Researcher: The target is a bacterial cyclase, or a domain of one: MVRESPFGDSRGSKTKKEINVITLIARHQVADWDKWFAVYEEQRGQLAGMGVTGEAALRSTTDGNDVVVRHEFDSLEAAEEFIKQTENPEMAEALRAGGVDPDTLTMELFHCH

The starting binder is a nanobody, numbered sequentially along its chain: EVQLQASGGGLVQAGGSLRLSCAASRSIGLFKAMGWYRQAPGKQRELVASIRRFDKTDYPDSVKGRFAISRDNAENTVYLQMNSLKPEDTAVYYCNTEYHPGVEFWGQGTQVTVSS

Predicted complex (target, then binder):
């Protein structure tokens, strides 16, 4: 009989995922969903290198130009570092090129329970 | 929560300069806008500088050309460079942030006194 451990090797190695999982909700209007999403698709492969552990692009069912981006992180520190990186001039231009209305952009961080 | 710590005030002679700092306890990339206001005794609080996303700035005519707002995202800090100071600039200076439309946070003030 092979005894299975539900924790395997993890019992001797602790992770912090449950303690500090953070969700960033970014909401904004775009000028044209198809153009915005094409830019998002080009860029989304880089998100893991910026500490994003999960992501989705969400489109409103009632206003097709109302967009929510959900990004997940292993810690508050990772999320805040990501936000700092998005403030650089190259990222600001990418947002404009994607047709994001900067006056509508909001960002909020949530603890995931 | 969001905590804002304003510093850099003091006594300075007319024509002099000061730089105020506003350190935020959170990434300043979270905020739609940050700004500096001032209030002299018996006066209404007034905006003296604001900075929005993509470094869009705004100033009232009373300080335009003399004051400059800037930010350092790595340090979570907003600055107000005040040049050519006048006795009329004497006030308590406050920094604030707008997190969401209609949701603001305010720091404690720092006193600026300009003597002739």
């Amino acid at each position: 009989m092979v005894r299975e451990s539900p924790f395997g090797d993890s019992r001797g190695s602790k992770t912090k995922k449950e303690i500090n999982v953070i969700t960033l909700i970014a909401r904004h209007q775009v000028a044209d969903w198809d153009k915005w999403f094409a830019v998002y698709e080009e860029q989304r492969g880089q998100l893991a290198g910026m500490g994003v552990t999960g992501e989705a692009a969400l489109r409103s069912t009632t206003d097709g130009n109302d967009v929510v981006v959900r990004h997940e992180f292993d810690s508050l520190e990772a999320a805040e570092e990501f936000i700092k990186q998005t403030e650089n001039p190259e990222m600001a231009e990418a947002l404009r090129a994607g047709g994001v209305d900067p006056d509508t952009l909001t960002m909020e961080l949530f603890h995931c329970h | 929560e969001v905590q804002l710590q304003a510093s850099g005030g003091g006594l300075v002679q007319a024509g002099g300069s000061l730089r105020l700092s506003c350190a935020a306890s959170r990434s300043i990339g979270l905020f739609k806008a940050m700004g500096w206001y001032r209030q002299a005794p018996g006066k209404q609080r007034e905006l003296v500088a604001s900075i929005r996303r993509f470094d869009k700035t705004d100033y009232p005519d009373s300080v335009k050309g003399r004051f400059a707002i800037s930010r350092d995202n790595a340090e979570n800090t907003v600055y107000l460079q005040m040049n050519s100071l006048k006795p009329e600039d004497t006030a308590v200076y406050y920094c604030n942030t707008e997190y969401h439309p209609g949701v603001e946070f305010w720091g404690q003030g720092t006193q600026v006194t300009v003597s002739s």

Where does it sit?

Modeller: On a patch of helix, strand and loop. In the binder's CDR1, R26 forms a salt bridge with target E80, S27 also meets E80, and L30 rests against target I83 and L109. In CDR2, R53 lies on target L105, and F54 on target A92, L95 and P102. Framework R71 and N73 engage target E87, and H100 in CDR3 hydrogen-bonds to target E108. All structures and binding effects here come from computation, not measurement.

Researcher: Suppose the first step swaps in R53I. Is that a predicted upgrade?

Modeller: No, a downgrade. The arginine lies against target L105, but with isoleucine the binder has no reliable pose. A short, branched hydrophobe may lack the reach or charge this spot needs.

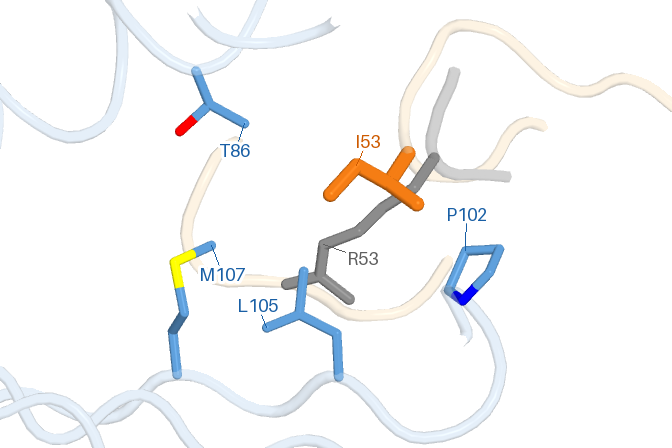
R53I near target L105 and M107, with the old side chain gray, the new one orange and target residues blue. Dashes in these pictures mark polar contacts in a single prediction; the description keeps to bonds found in a majority of the models.

Researcher: Choose a label for S27Y: beneficial, detrimental or neutral.

Modeller: Neutral, by prediction. Serine touches target E80 and makes a backbone hydrogen bond to it. Tyrosine drops that bond but spreads across target E80, I83 and K84 and hydrogen-bonds to E87. Binder R26 and R71 lose their salt bridges, so gains and losses plausibly cancel.

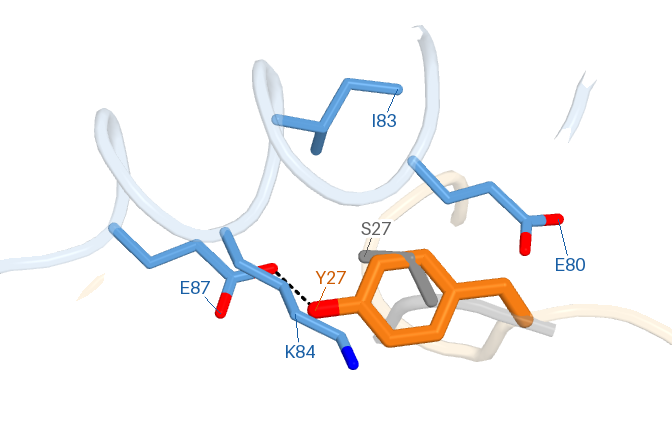
S27Y with target E80, I83, K84 and E87.

Researcher: Does L30I affect binding?

Modeller: It doesn't appear to in the model. Leucine nestles against target I83 and L109, whereas isoleucine only grazes them and M107. Binder H100 gains packing on target E108, perhaps compensating.

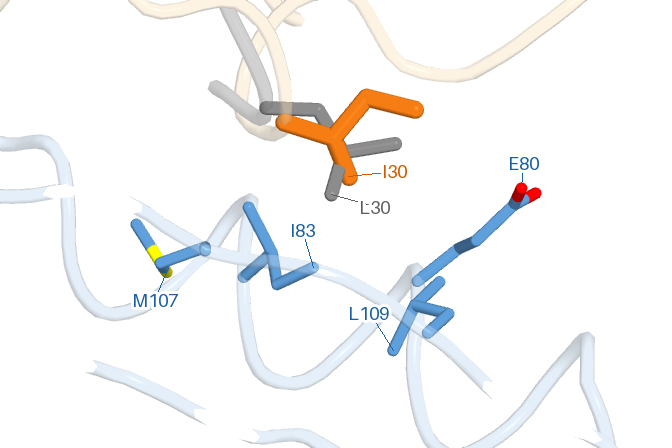
L30I with target I83, M107 and L109.

Researcher: What does R26Y+L30Y do to affinity?

Modeller: It lowers the predicted affinity, and no dependable pose emerges. The pair removes the charge facing target E80 and puts a bulky ring where leucine fits against I83 and L109. Either could be responsible.

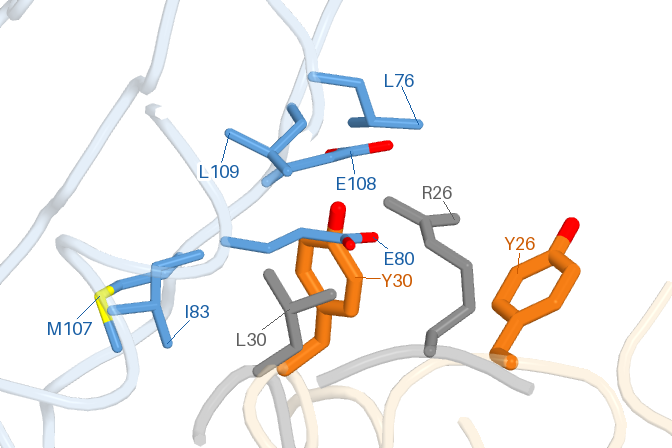
R26Y+L30Y with target E80, I83 and L109.

Researcher: Briefly, what is the expected effect of S27D+L30D?

Modeller: It is expected to diminish binding greatly, leaving the placement uncertain. One aspartate would face the like charge of target E80, and the other the greasy I83 and L109. Both look unfavorable, though this step can't separate them.

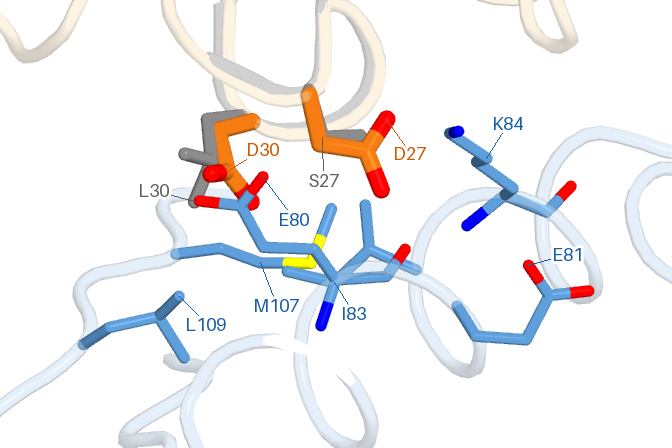
S27D+L30D, laid onto the earlier design's pose, with target E80, I83 and L109.

Researcher: Would swapping in G29D be an upgrade?

Modeller: No, a predicted downgrade. This CDR1 glycine just brushes target I83, E87 and M107, and with aspartate the model finds no convincing pose. Repulsion from E87, crowding or lost backbone freedom could each explain it.

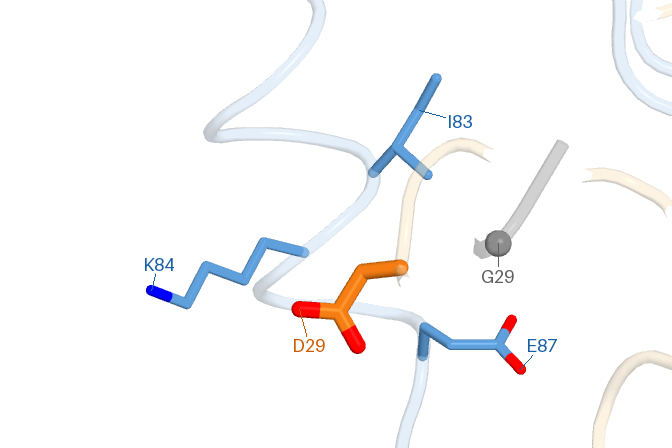
G29D with target I83, K84 and E87.

Researcher: Which label fits Y99F?

Modeller: Neutral, as computed. The CDR3 tyrosine skims target M107, E108 and L109, while phenylalanine settles against E108. The hydroxyl seems dispensable. The starting sequence remains the best design so far.

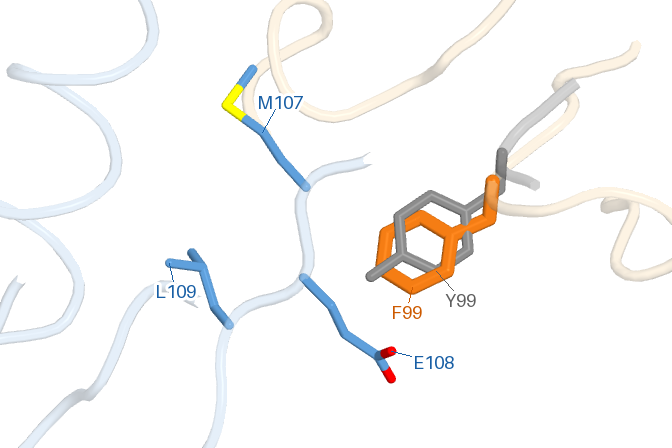
Y99F with target M107, E108 and L109.

Researcher: Tell me whether K56R+H100R affects binding.

Modeller: It seems to: predicted binding improves. In CDR2, K56 has no lasting contact, but arginine lies on target P102 and forms a salt bridge with D103. At position 100, the hydrogen bond to target E108 becomes a salt bridge, and binder K32 also gains contact with target T106. Long, positive side chains plausibly suit these acids, though neither substitution can take the credit alone. Both carry forward in the best design so far.

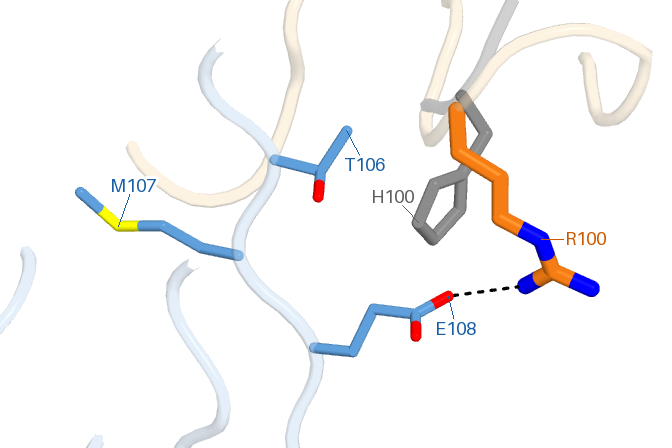
H100R with target T106, M107 and E108.

Researcher: From there, what does R56H do to affinity?

Modeller: It lowers it in the model. Histidine keeps neither the packing on target P102 nor the bridge to D103, probably because it is shorter and mostly uncharged. A new hydrogen bond from binder R53 to the backbone of target L105 doesn't make up the loss.

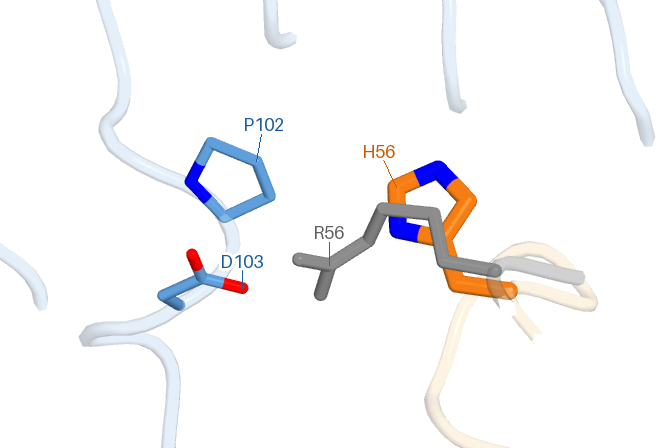
R56H with target P102 and D103.

Researcher: What should I expect from R26K+L30R?

Modeller: Much weaker predicted binding, with no trustworthy pose. Lysine keeps the charge that pairs with target E80, but arginine at 30 brings a charge onto hydrophobic I83 and L109. That makes L30R the likelier culprit, although it isn't isolated.

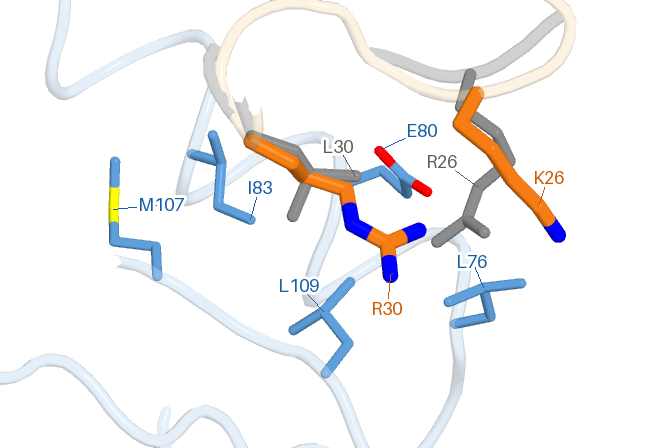
R26K+L30R with target E80, I83 and L109.

Researcher: Suppose someone swaps in S27Q. An upgrade?

Modeller: Yes, a predicted upgrade. Glutamine keeps serine's packing and backbone hydrogen bond with target E80, and extends to I83 and K84. It seems to cover the helix as tyrosine does, without disturbing the neighboring salt bridges. S27Q joins the best design so far.

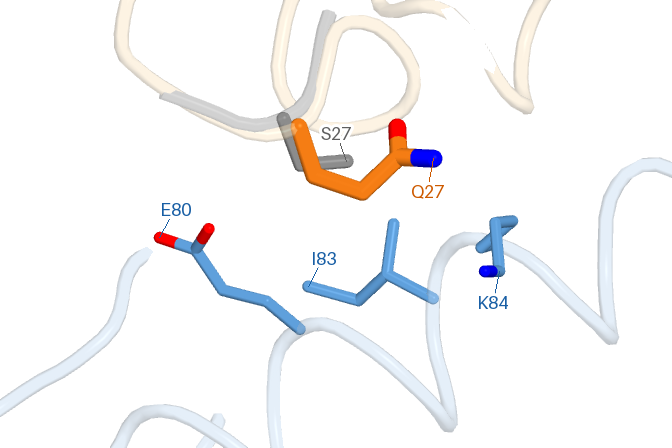
S27Q with target E80, I83 and K84.

Researcher: Is R53K+R100Y beneficial, detrimental or neutral?

Modeller: Detrimental, by prediction. R53 by now bridges to target E87 as well as lying on L105, and lysine preserves both contacts. Tyrosine at 100 touches target E108 but can't form the salt bridge. Binder L30 also loses contact with target M107, and binder Y99 with E108. The contacts point toward R100Y, without proving lysine harmless.

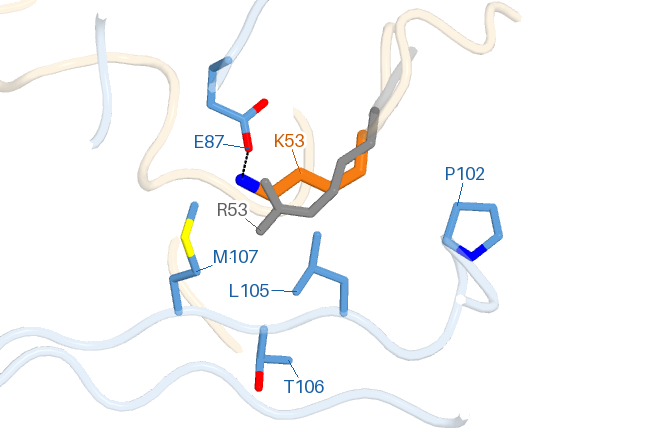
R53K with target E87 and L105.

Researcher: Does F54I make a difference to binding?

Modeller: It seems to: modelled binding weakens. Phenylalanine sits against target A92, L95 and P102, while isoleucine scarcely reaches P102, and binder R56 slips off that proline too. This patch apparently needs the ring's size as well as its hydrophobicity.

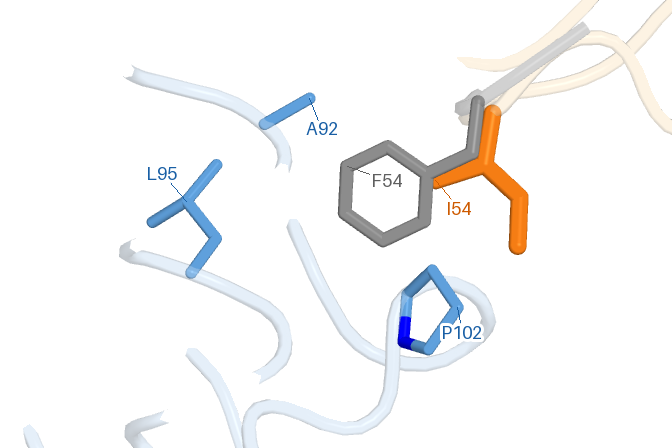
F54I with target A92, L95 and P102.

Researcher: And what does Y99L do to affinity?

Modeller: It raises the predicted affinity. Tyrosine and leucine both rest against target E108 in this background, so the contacts don't explain the gain. Y99L is carried into the best design so far.

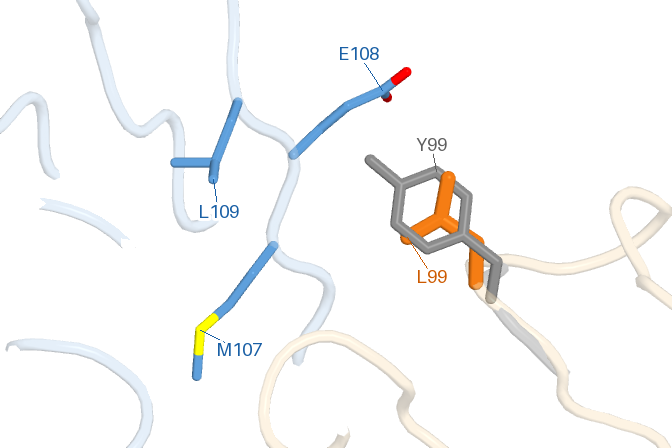
Y99L with target M107, E108 and L109.

Researcher: In short, what is the expected effect of D58N+E98Q?

Modeller: It is expected to have essentially none. Neither position, 58 in CDR2 or 98 in CDR3, holds a contact with the target before or after. Removing these negative charges brings no evident benefit, so the pair isn't kept.

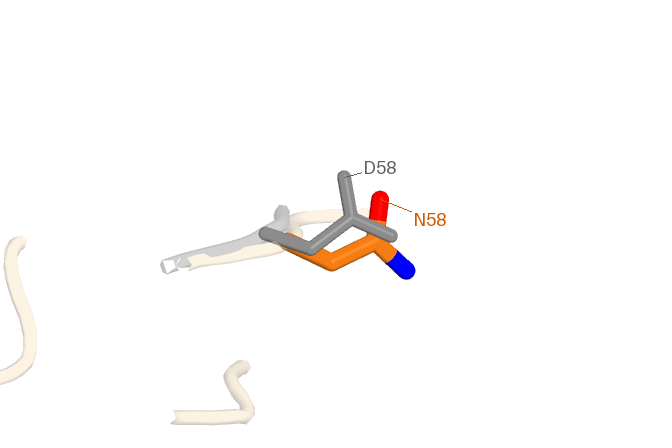
D58N, with no target residue close enough to be drawn.

Researcher: Would swapping in Q27S be an upgrade?

Modeller: No, a downgrade in the model. Serine still touches target E80 but gives up I83, K84 and the backbone hydrogen bond, and binder R53 loses its bridge to target E87. That supports the idea that glutamine's reach helps seat the binder.

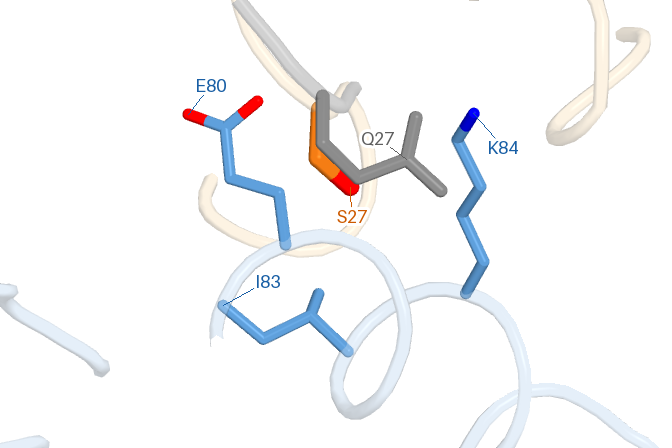
Q27S with target E80, I83 and K84.

Researcher: How would you label R26Y on its own?

Modeller: Detrimental, with a large predicted loss. Arginine lies against target E80 and pairs with its charge, whereas tyrosine only grazes target E108 and L109. Binder Q27 also loses its hold on target E80 and K84, suggesting that R26 anchors this stretch of CDR1.

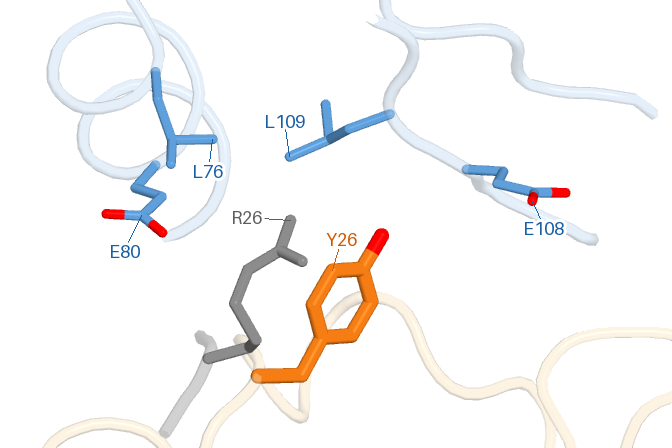
R26Y with target L76, E80, E108 and L109.

Researcher: Which design comes out best overall?

Modeller: The one carrying S27Q+K56R+Y99L+H100R. It is predicted to bind far better than the start, with a confidently modelled interface. Its sequence is: EVQLQASGGGLVQAGGSLRLSCAASRQIGLFKAMGWYRQAPGKQRELVASIRRFDRTDYPDSVKGRFAISRDNAENTVYLQMNSLKPEDTAVYYCNTELRPGVEFWGQGTQVTVSS

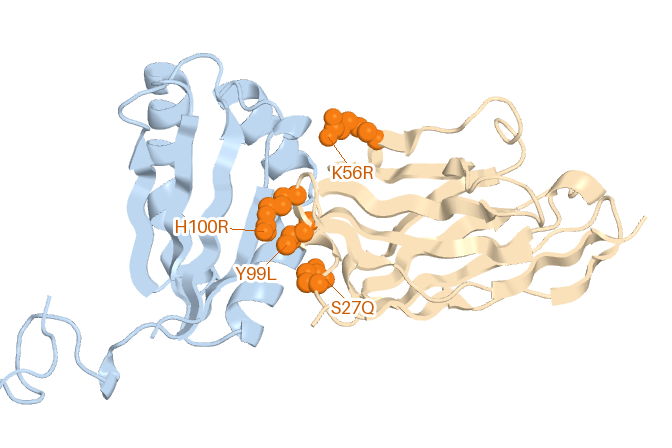
The whole final complex, with the target pale blue, the binder pale orange and the side chains that differ from the start as orange spheres.

Researcher: So what does this target want from a binder?

Modeller: The predictions favor long, positive side chains facing its acids: binder R26 at target E80, R53 and R71 at E87, R52 and R56 at D103, and R100 at E108. Of these, 26, 53 and 56 each have support from a single substitution.

Between the charges, they favor well-fitted packing: leucine or isoleucine at binder 30 near target M107 and L109, and phenylalanine at 54 against target A92, L95 and P102. Glutamine at 27 covers target E80, I83 and K84, and leucine does better than tyrosine at 99.

They argue against replacing the arginines with uncharged residues, shrinking 27 or 54, and putting aspartate at 29. Charge or an aromatic ring at 30 and aspartate at 27 also look risky, though that evidence comes only from paired substitutions.